Designing a minibinder for an OsmC-like protein

The starting design, an 82-residue minibinder, lays two helices against a mostly helical patch of its target, an OsmC-like protein from Acholeplasma. Every structure and outcome here is a computed prediction, not a laboratory measurement.

Target: MNPAYKTIITNENGINGSVTADNGFTVQVAPVKGADLEHTNPEQLIGASWATCLNATIYSILKLKQLDNKARVRVEVLLFTHEKTGYRFELHAKAAIENMPFDEVKAIVEHADKFCPVSKLVSGRQGVTLEVEAY

Starting design: NEKTLKELTKVASKLFNIMEKYGTEESEERFDDVLGQIVYFYQNLTLGLIDYTEEEMKEEVEKLRKLVDKFEIEAVKDYENQ

The binder's first helix meets target Leu64, Lys65 and Gln66. Its second also lies on target Leu64 and extends to target Ser60, Lys63, His111, Lys114 and Phe115. Residues below belong to the binder unless marked as the target's.

Round 1. Should Leu35→Pro + Ile38→Val + Gln43→Ser be avoided? Prediction: yes, binding drops sharply, and no reliable pose emerges. In the second helix, Leu35 rests on target His111 and Phe115, Ile38 on target Leu64, and Gln43 hydrogen-bonds to target Ser60. Proline probably distorts that helix, while valine and serine shorten its reach. The starting design remains the running best.

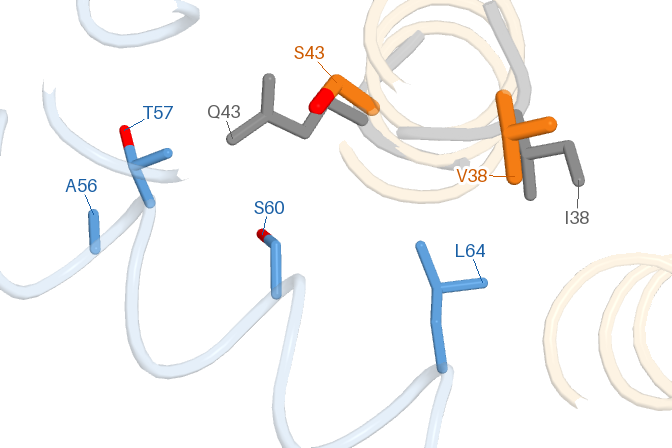
Gln43→Ser and Ile38→Val by target Ser60 and Leu64, with old side chains gray, new ones orange and target residues blue. Only one of the repeated predictions is pictured each time, with dashes for its possible hydrogen bonds; the text counts only contacts that most of the models share.

Round 2. Does Arg30→Ala + Leu47→Phe + Ile50→Val tend to improve or spoil binding? Prediction: it improves it. None of the original residues holds a steady contact, and only Phe47, late in the second helix, gains any, grazing target Ala56 and Ser60. Its larger ring may extend the interface, though its share of the gain is unknown. All three edits carry forward.

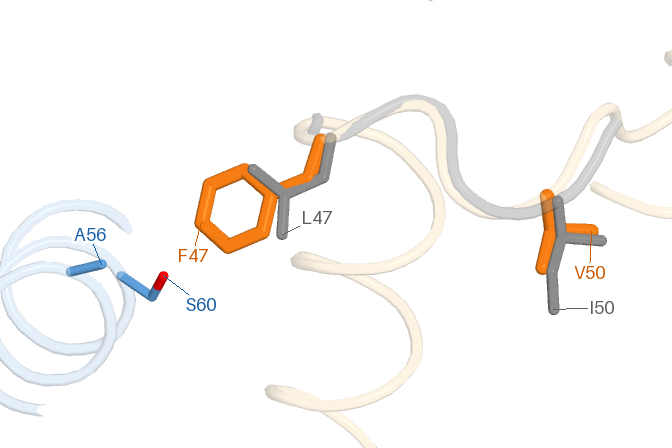
Leu47→Phe and Ile50→Val, with target Ala56 and Ser60.

Round 3. Does Gln43→His + Leu49→Ile disrupt association with the target? Prediction: yes, severely. Histidine keeps glutamine's hydrogen bond and packing with target Ser60. In the loop, Leu49 brushes target Ala4 and Tyr5, whereas isoleucine reaches only the alanine. Such small differences hardly explain the loss.

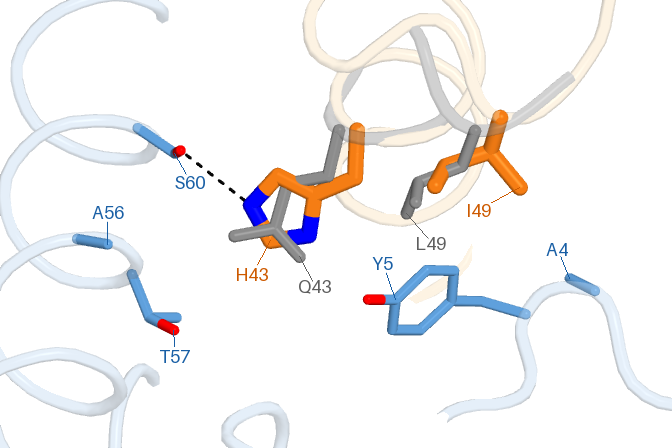
Gln43→His and Leu49→Ile, with target Ala4, Tyr5 and Ser60.

Round 4. Is Thr9→Ile + Tyr40→His better, worse or tied with the running best? Prediction: better. Position 9, in the first helix, leans on target Gln66 before and after, while position 40 has no steady contact either way. Isoleucine may cover the glutamine's carbon chain better and suit a helix more than threonine does. Both edits are kept.

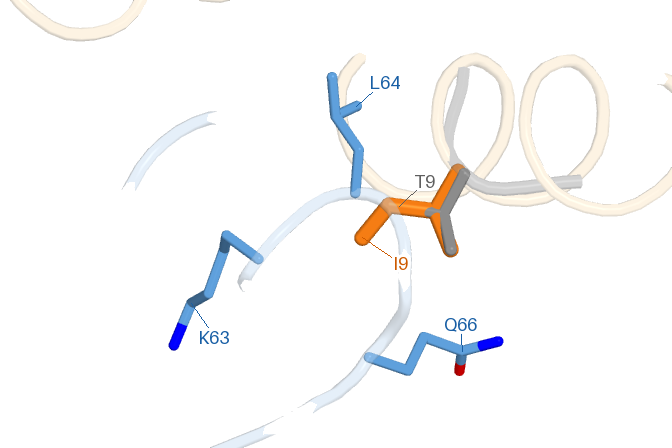
Thr9→Ile, with target Lys63, Leu64 and Gln66.

Round 5. Should we avoid Leu35→Glu + Val39→Ala? Prediction: yes, binding falls steeply, with no dependable pose. Leu35 and Val39, a helical turn apart, share target Phe115 and touch target His111 and Leu64 respectively. Putting a charge into this nonpolar cluster while trimming its neighbour plausibly undoes the packing.

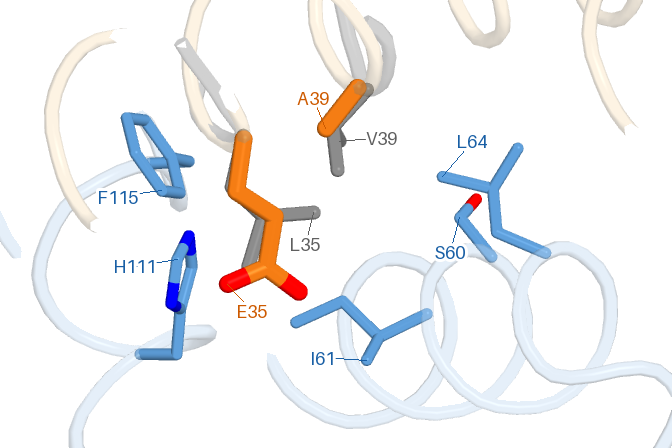
Leu35→Glu and Val39→Ala, with target Leu64, His111 and Phe115.

Round 6. Would Ile9→Leu + Ser13→Ile + Asp32→Ser + Leu35→Val help or harm binding? Prediction: it harms it. Leu9 shifts from target Gln66 to target Leu64, and Ile13 packs on that glutamine where serine made a hydrogen bond. Val35 keeps leucine's partners. Ser32 hydrogen-bonds to target Lys114 but loses aspartate's salt bridge there and its bond to target His111, a likely cost.

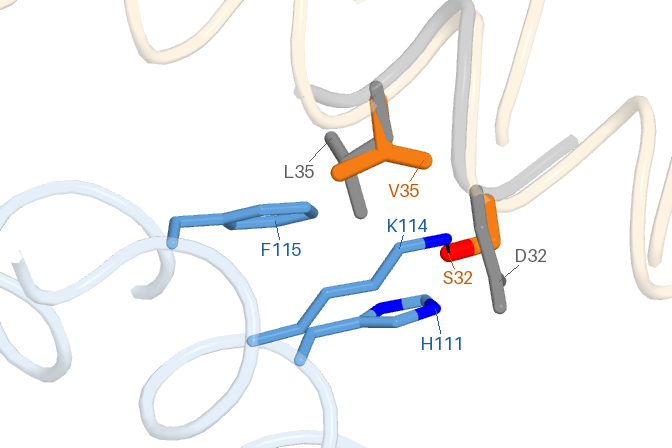
Asp32→Ser and Leu35→Val, with target His111, Lys114 and Phe115.

Round 7. Does Leu8→Lys + Phe16→Leu + Gly36→Phe disturb the association? Prediction: yes, badly enough to leave the pose uncertain. In the running best, Leu8 and Phe16 lie against target Leu64, Phe16 also meets target Lys65, and Gly36 skims target Phe115. Lysine brings charge to a greasy contact, and a ring at 36 may crowd the interface.

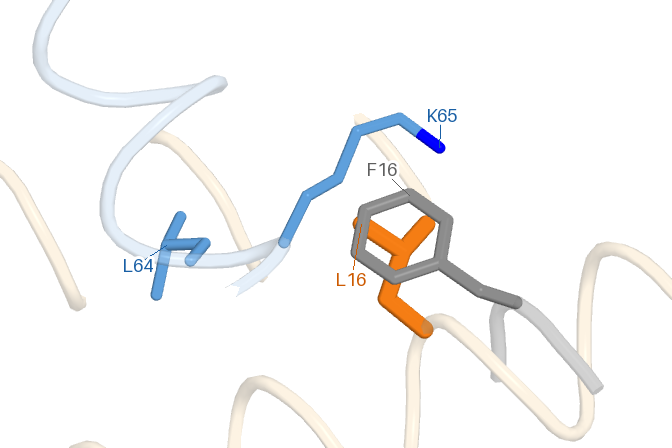
Phe16→Leu, laid onto the earlier design's pose, with target Leu64 and Lys65.

Round 8. Better, worse or a tie for Ile9→Gln + Phe31→Tyr + Gly36→Asp + Leu49→Ile? Prediction: much worse. Gln9 stays on target Gln66 and adds a hydrogen bond to the backbone of target Lys63. Position 31 still rests on target His111, and Ile49 again misses target Tyr5. Asp36 presses on target Phe115, where shielding a carboxylate from water could be costly. Added contacts need not be favorable ones.

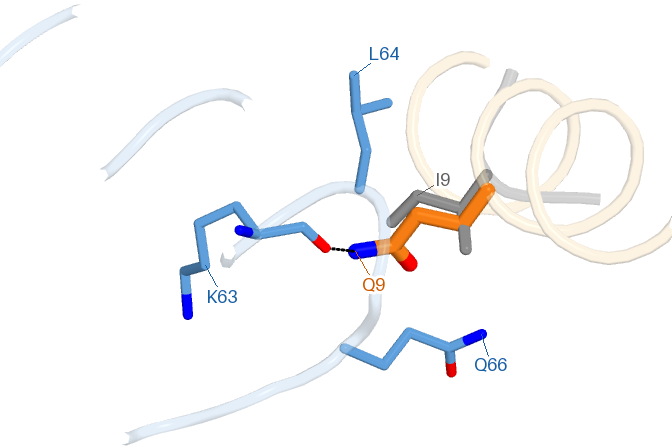
Ile9→Gln, with target Lys63, Leu64 and Gln66.

Round 9. Is Phe16→Leu + Leu49→Gln something to avoid? Prediction: yes, binding weakens greatly. Leucine gives up the ring's contact with target Leu64 and only grazes target Lys65. Gln49 loses target Tyr5, and Ser13's hydrogen bond to target Gln66 disappears. The first helix may need a ring at 16, but the loop edit could matter too.

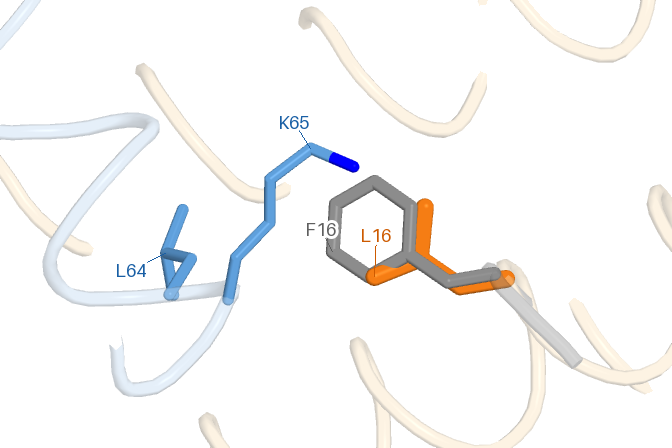
Phe16→Leu, with target Leu64 and Lys65.

Round 10. Does Phe47→Glu + Glu60→Ile tend to improve or spoil binding? Prediction: it spoils it. Glutamate loses the ring's light touch on target Ala56 and Ser60, while position 60, in the third helix, has no steady contact in either form. Together with round 2, this suggests that even a glancing ring at 47 is useful.

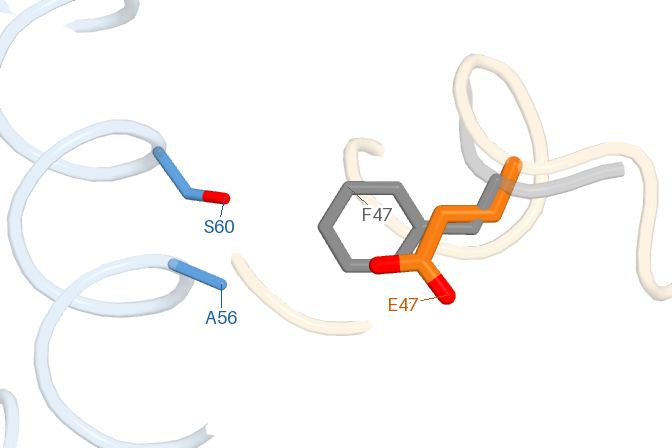
Phe47→Glu, with target Ala56 and Ser60.

Round 11. Does Phe16→Tyr + Met19→Ala + Gln37→Asn + Leu45→Ile disrupt association? Prediction: no, it promotes it. Tyr16 keeps a ring on target Lys65, though it leaves target Leu64, and Ser13 loses its hydrogen bond. Both losses also occur in round 9, so they seem tolerable in themselves. The other three positions make no steady contact before or after, and the contacts leave the gain unexplained. All four edits join the running best.

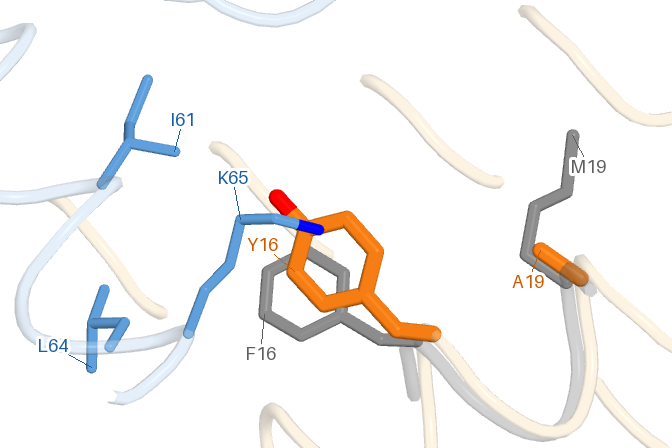
Phe16→Tyr and Met19→Ala, with target Ile61, Leu64 and Lys65.

Round 12. How does Asp32→Gln + Val39→Met + Tyr42→Leu rate: better, worse or tied? Prediction: far worse. Gln32 hydrogen-bonds to target Lys114 but forfeits the salt bridge and the bond to target His111. Leu42 stays on target Ser60 and Leu64. Met39 reaches further, adding target Ser60 and Ile61, while Gln43 loses hold of that serine. New contacts, Leu5 with target Lys63 and Glu28 with target His111, suggest the binder has shifted, perhaps to accommodate methionine.

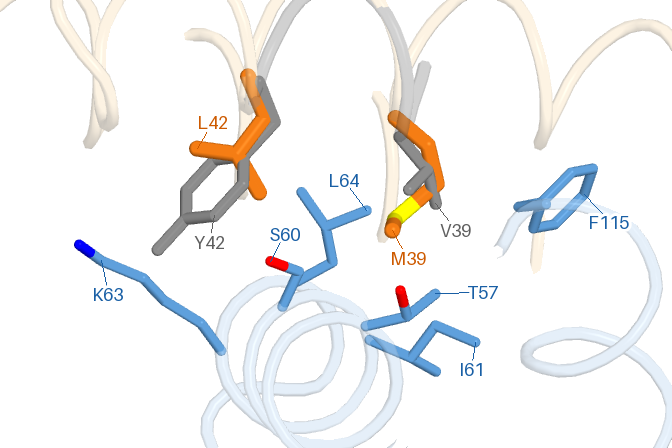
Val39→Met and Tyr42→Leu, with target Ser60, Ile61, Leu64 and Phe115.

Round 13. Should Ala12→His + Ser13→Thr + Tyr16→Thr + Leu49→His be avoided? Prediction: yes, binding drops heavily. Where Ala12 simply sits on target Leu64, histidine adds a bond to its backbone and packs on target Lys65. Position 13 still brushes target Gln66, but Thr16 loses target Lys65 and His49 loses target Tyr5. The missing ring at 16 is again a suspect.

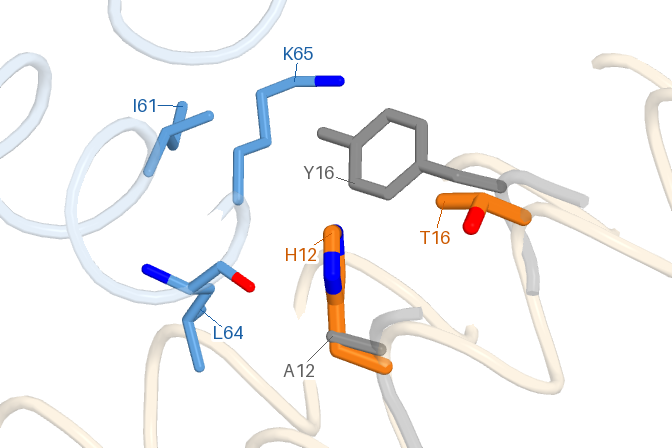
Ala12→His and Tyr16→Thr, with target Ile61, Leu64 and Lys65.

Round 14. Will Ser13→Tyr + Phe31→Gln + Gln43→Met + Phe47→Gln strengthen or weaken binding? Prediction: it weakens it greatly. Positions 13, 31 and 47 all lose steady contact, including the ring packing on target His111. Met43 lies against target Thr57 and Ser60 but cannot replace glutamine's hydrogen bond. The losses probably add up along the second helix.

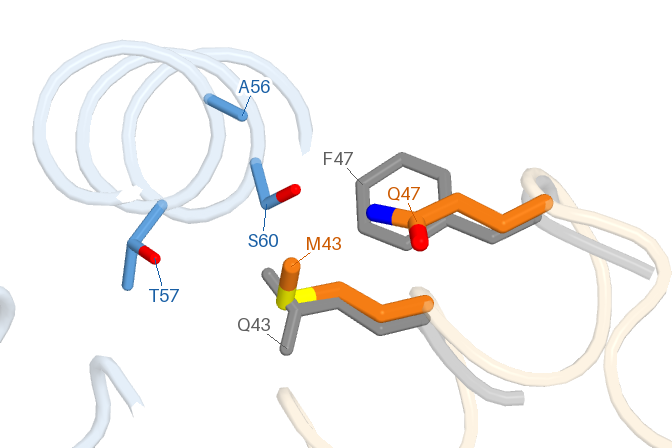
Gln43→Met and Phe47→Gln, with target Ala56, Thr57 and Ser60.

Round 15. Does Leu8→Phe + Gly36→Arg + Tyr42→Ile upset the association? Prediction: yes, drastically, and no convincing pose is found. In the running best, Leu8 only grazes target Leu64 and Gly36 target Phe115, while Tyr42 covers target Ser60 and Leu64. Bulk at the first two sites may obstruct the approach, and isoleucine offers less surface than tyrosine.

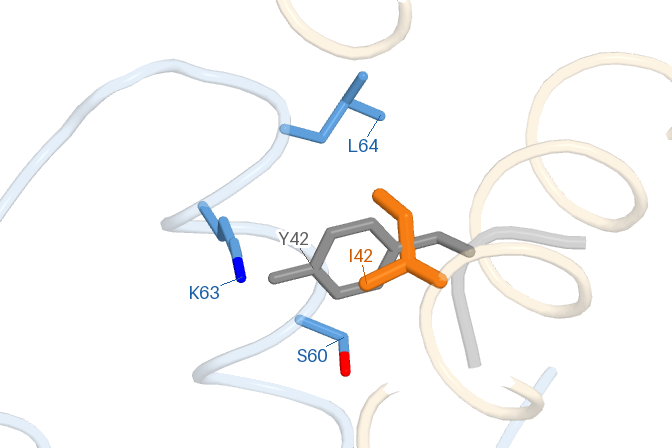
Tyr42→Ile, with target Ser60, Lys63 and Leu64.

Round 16. Is Leu8→Met + Ile38→Lys + Leu49→Glu better, worse or a tie? Prediction: much worse, again without a trustworthy pose. Leu8 and Ile38 both touch target Leu64, and Leu49 brushes target Ala4 and Tyr5. Methionine is a mild change, so the new charges, especially lysine beside the target's leucine, are likelier causes.

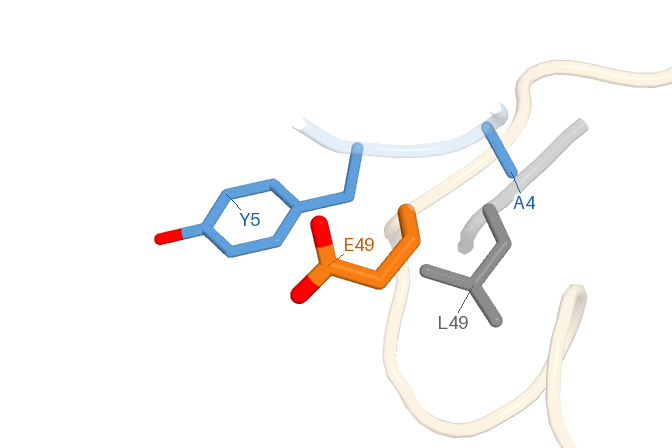
Leu49→Glu, with target Ala4 and Tyr5.

The overall best carries the edits of rounds 2, 4 and 11. It is predicted to bind far better than the start, with a confidently modelled interface.

Final design: NEKTLKELIKVASKLYNIAEKYGTEESEEAFDDVLGNIVHFYQNITFGLVDYTEEEMKEEVEKLRKLVDKFEIEAVKDYENQ

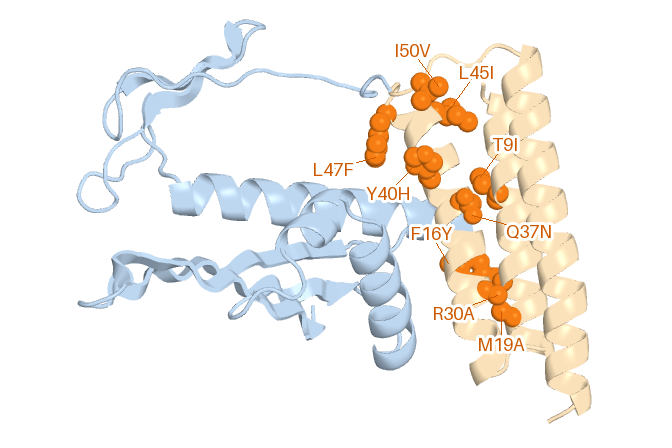
The final complex, target pale blue and binder pale orange, with side chains that differ from the start as orange spheres.

What does this target want? Edits always come in groups, so each preference is an inference. The predictions favor a nonpolar core: Ala12, Ile38, Val39 and Tyr42 around target Leu64, and Phe31, Leu35 and Val39 over target His111 and Phe115. Polar anchors flank it, with Asp32 engaging target Lys114 and His111, and Gln43 bonding to target Ser60. At the edges they favor Ile9 on target Gln66, an aromatic ring at 16 on target Lys65, and Phe47 near target Ala56.

They disfavor charge or proline in the core, removing the charge at 32, and resizing Val39. Gly36 and Leu49 seem best left alone, since every variant replacing either is predicted to bind far worse. Extra contacts are a poor guide: the favored designs keep the core residues and change the margins.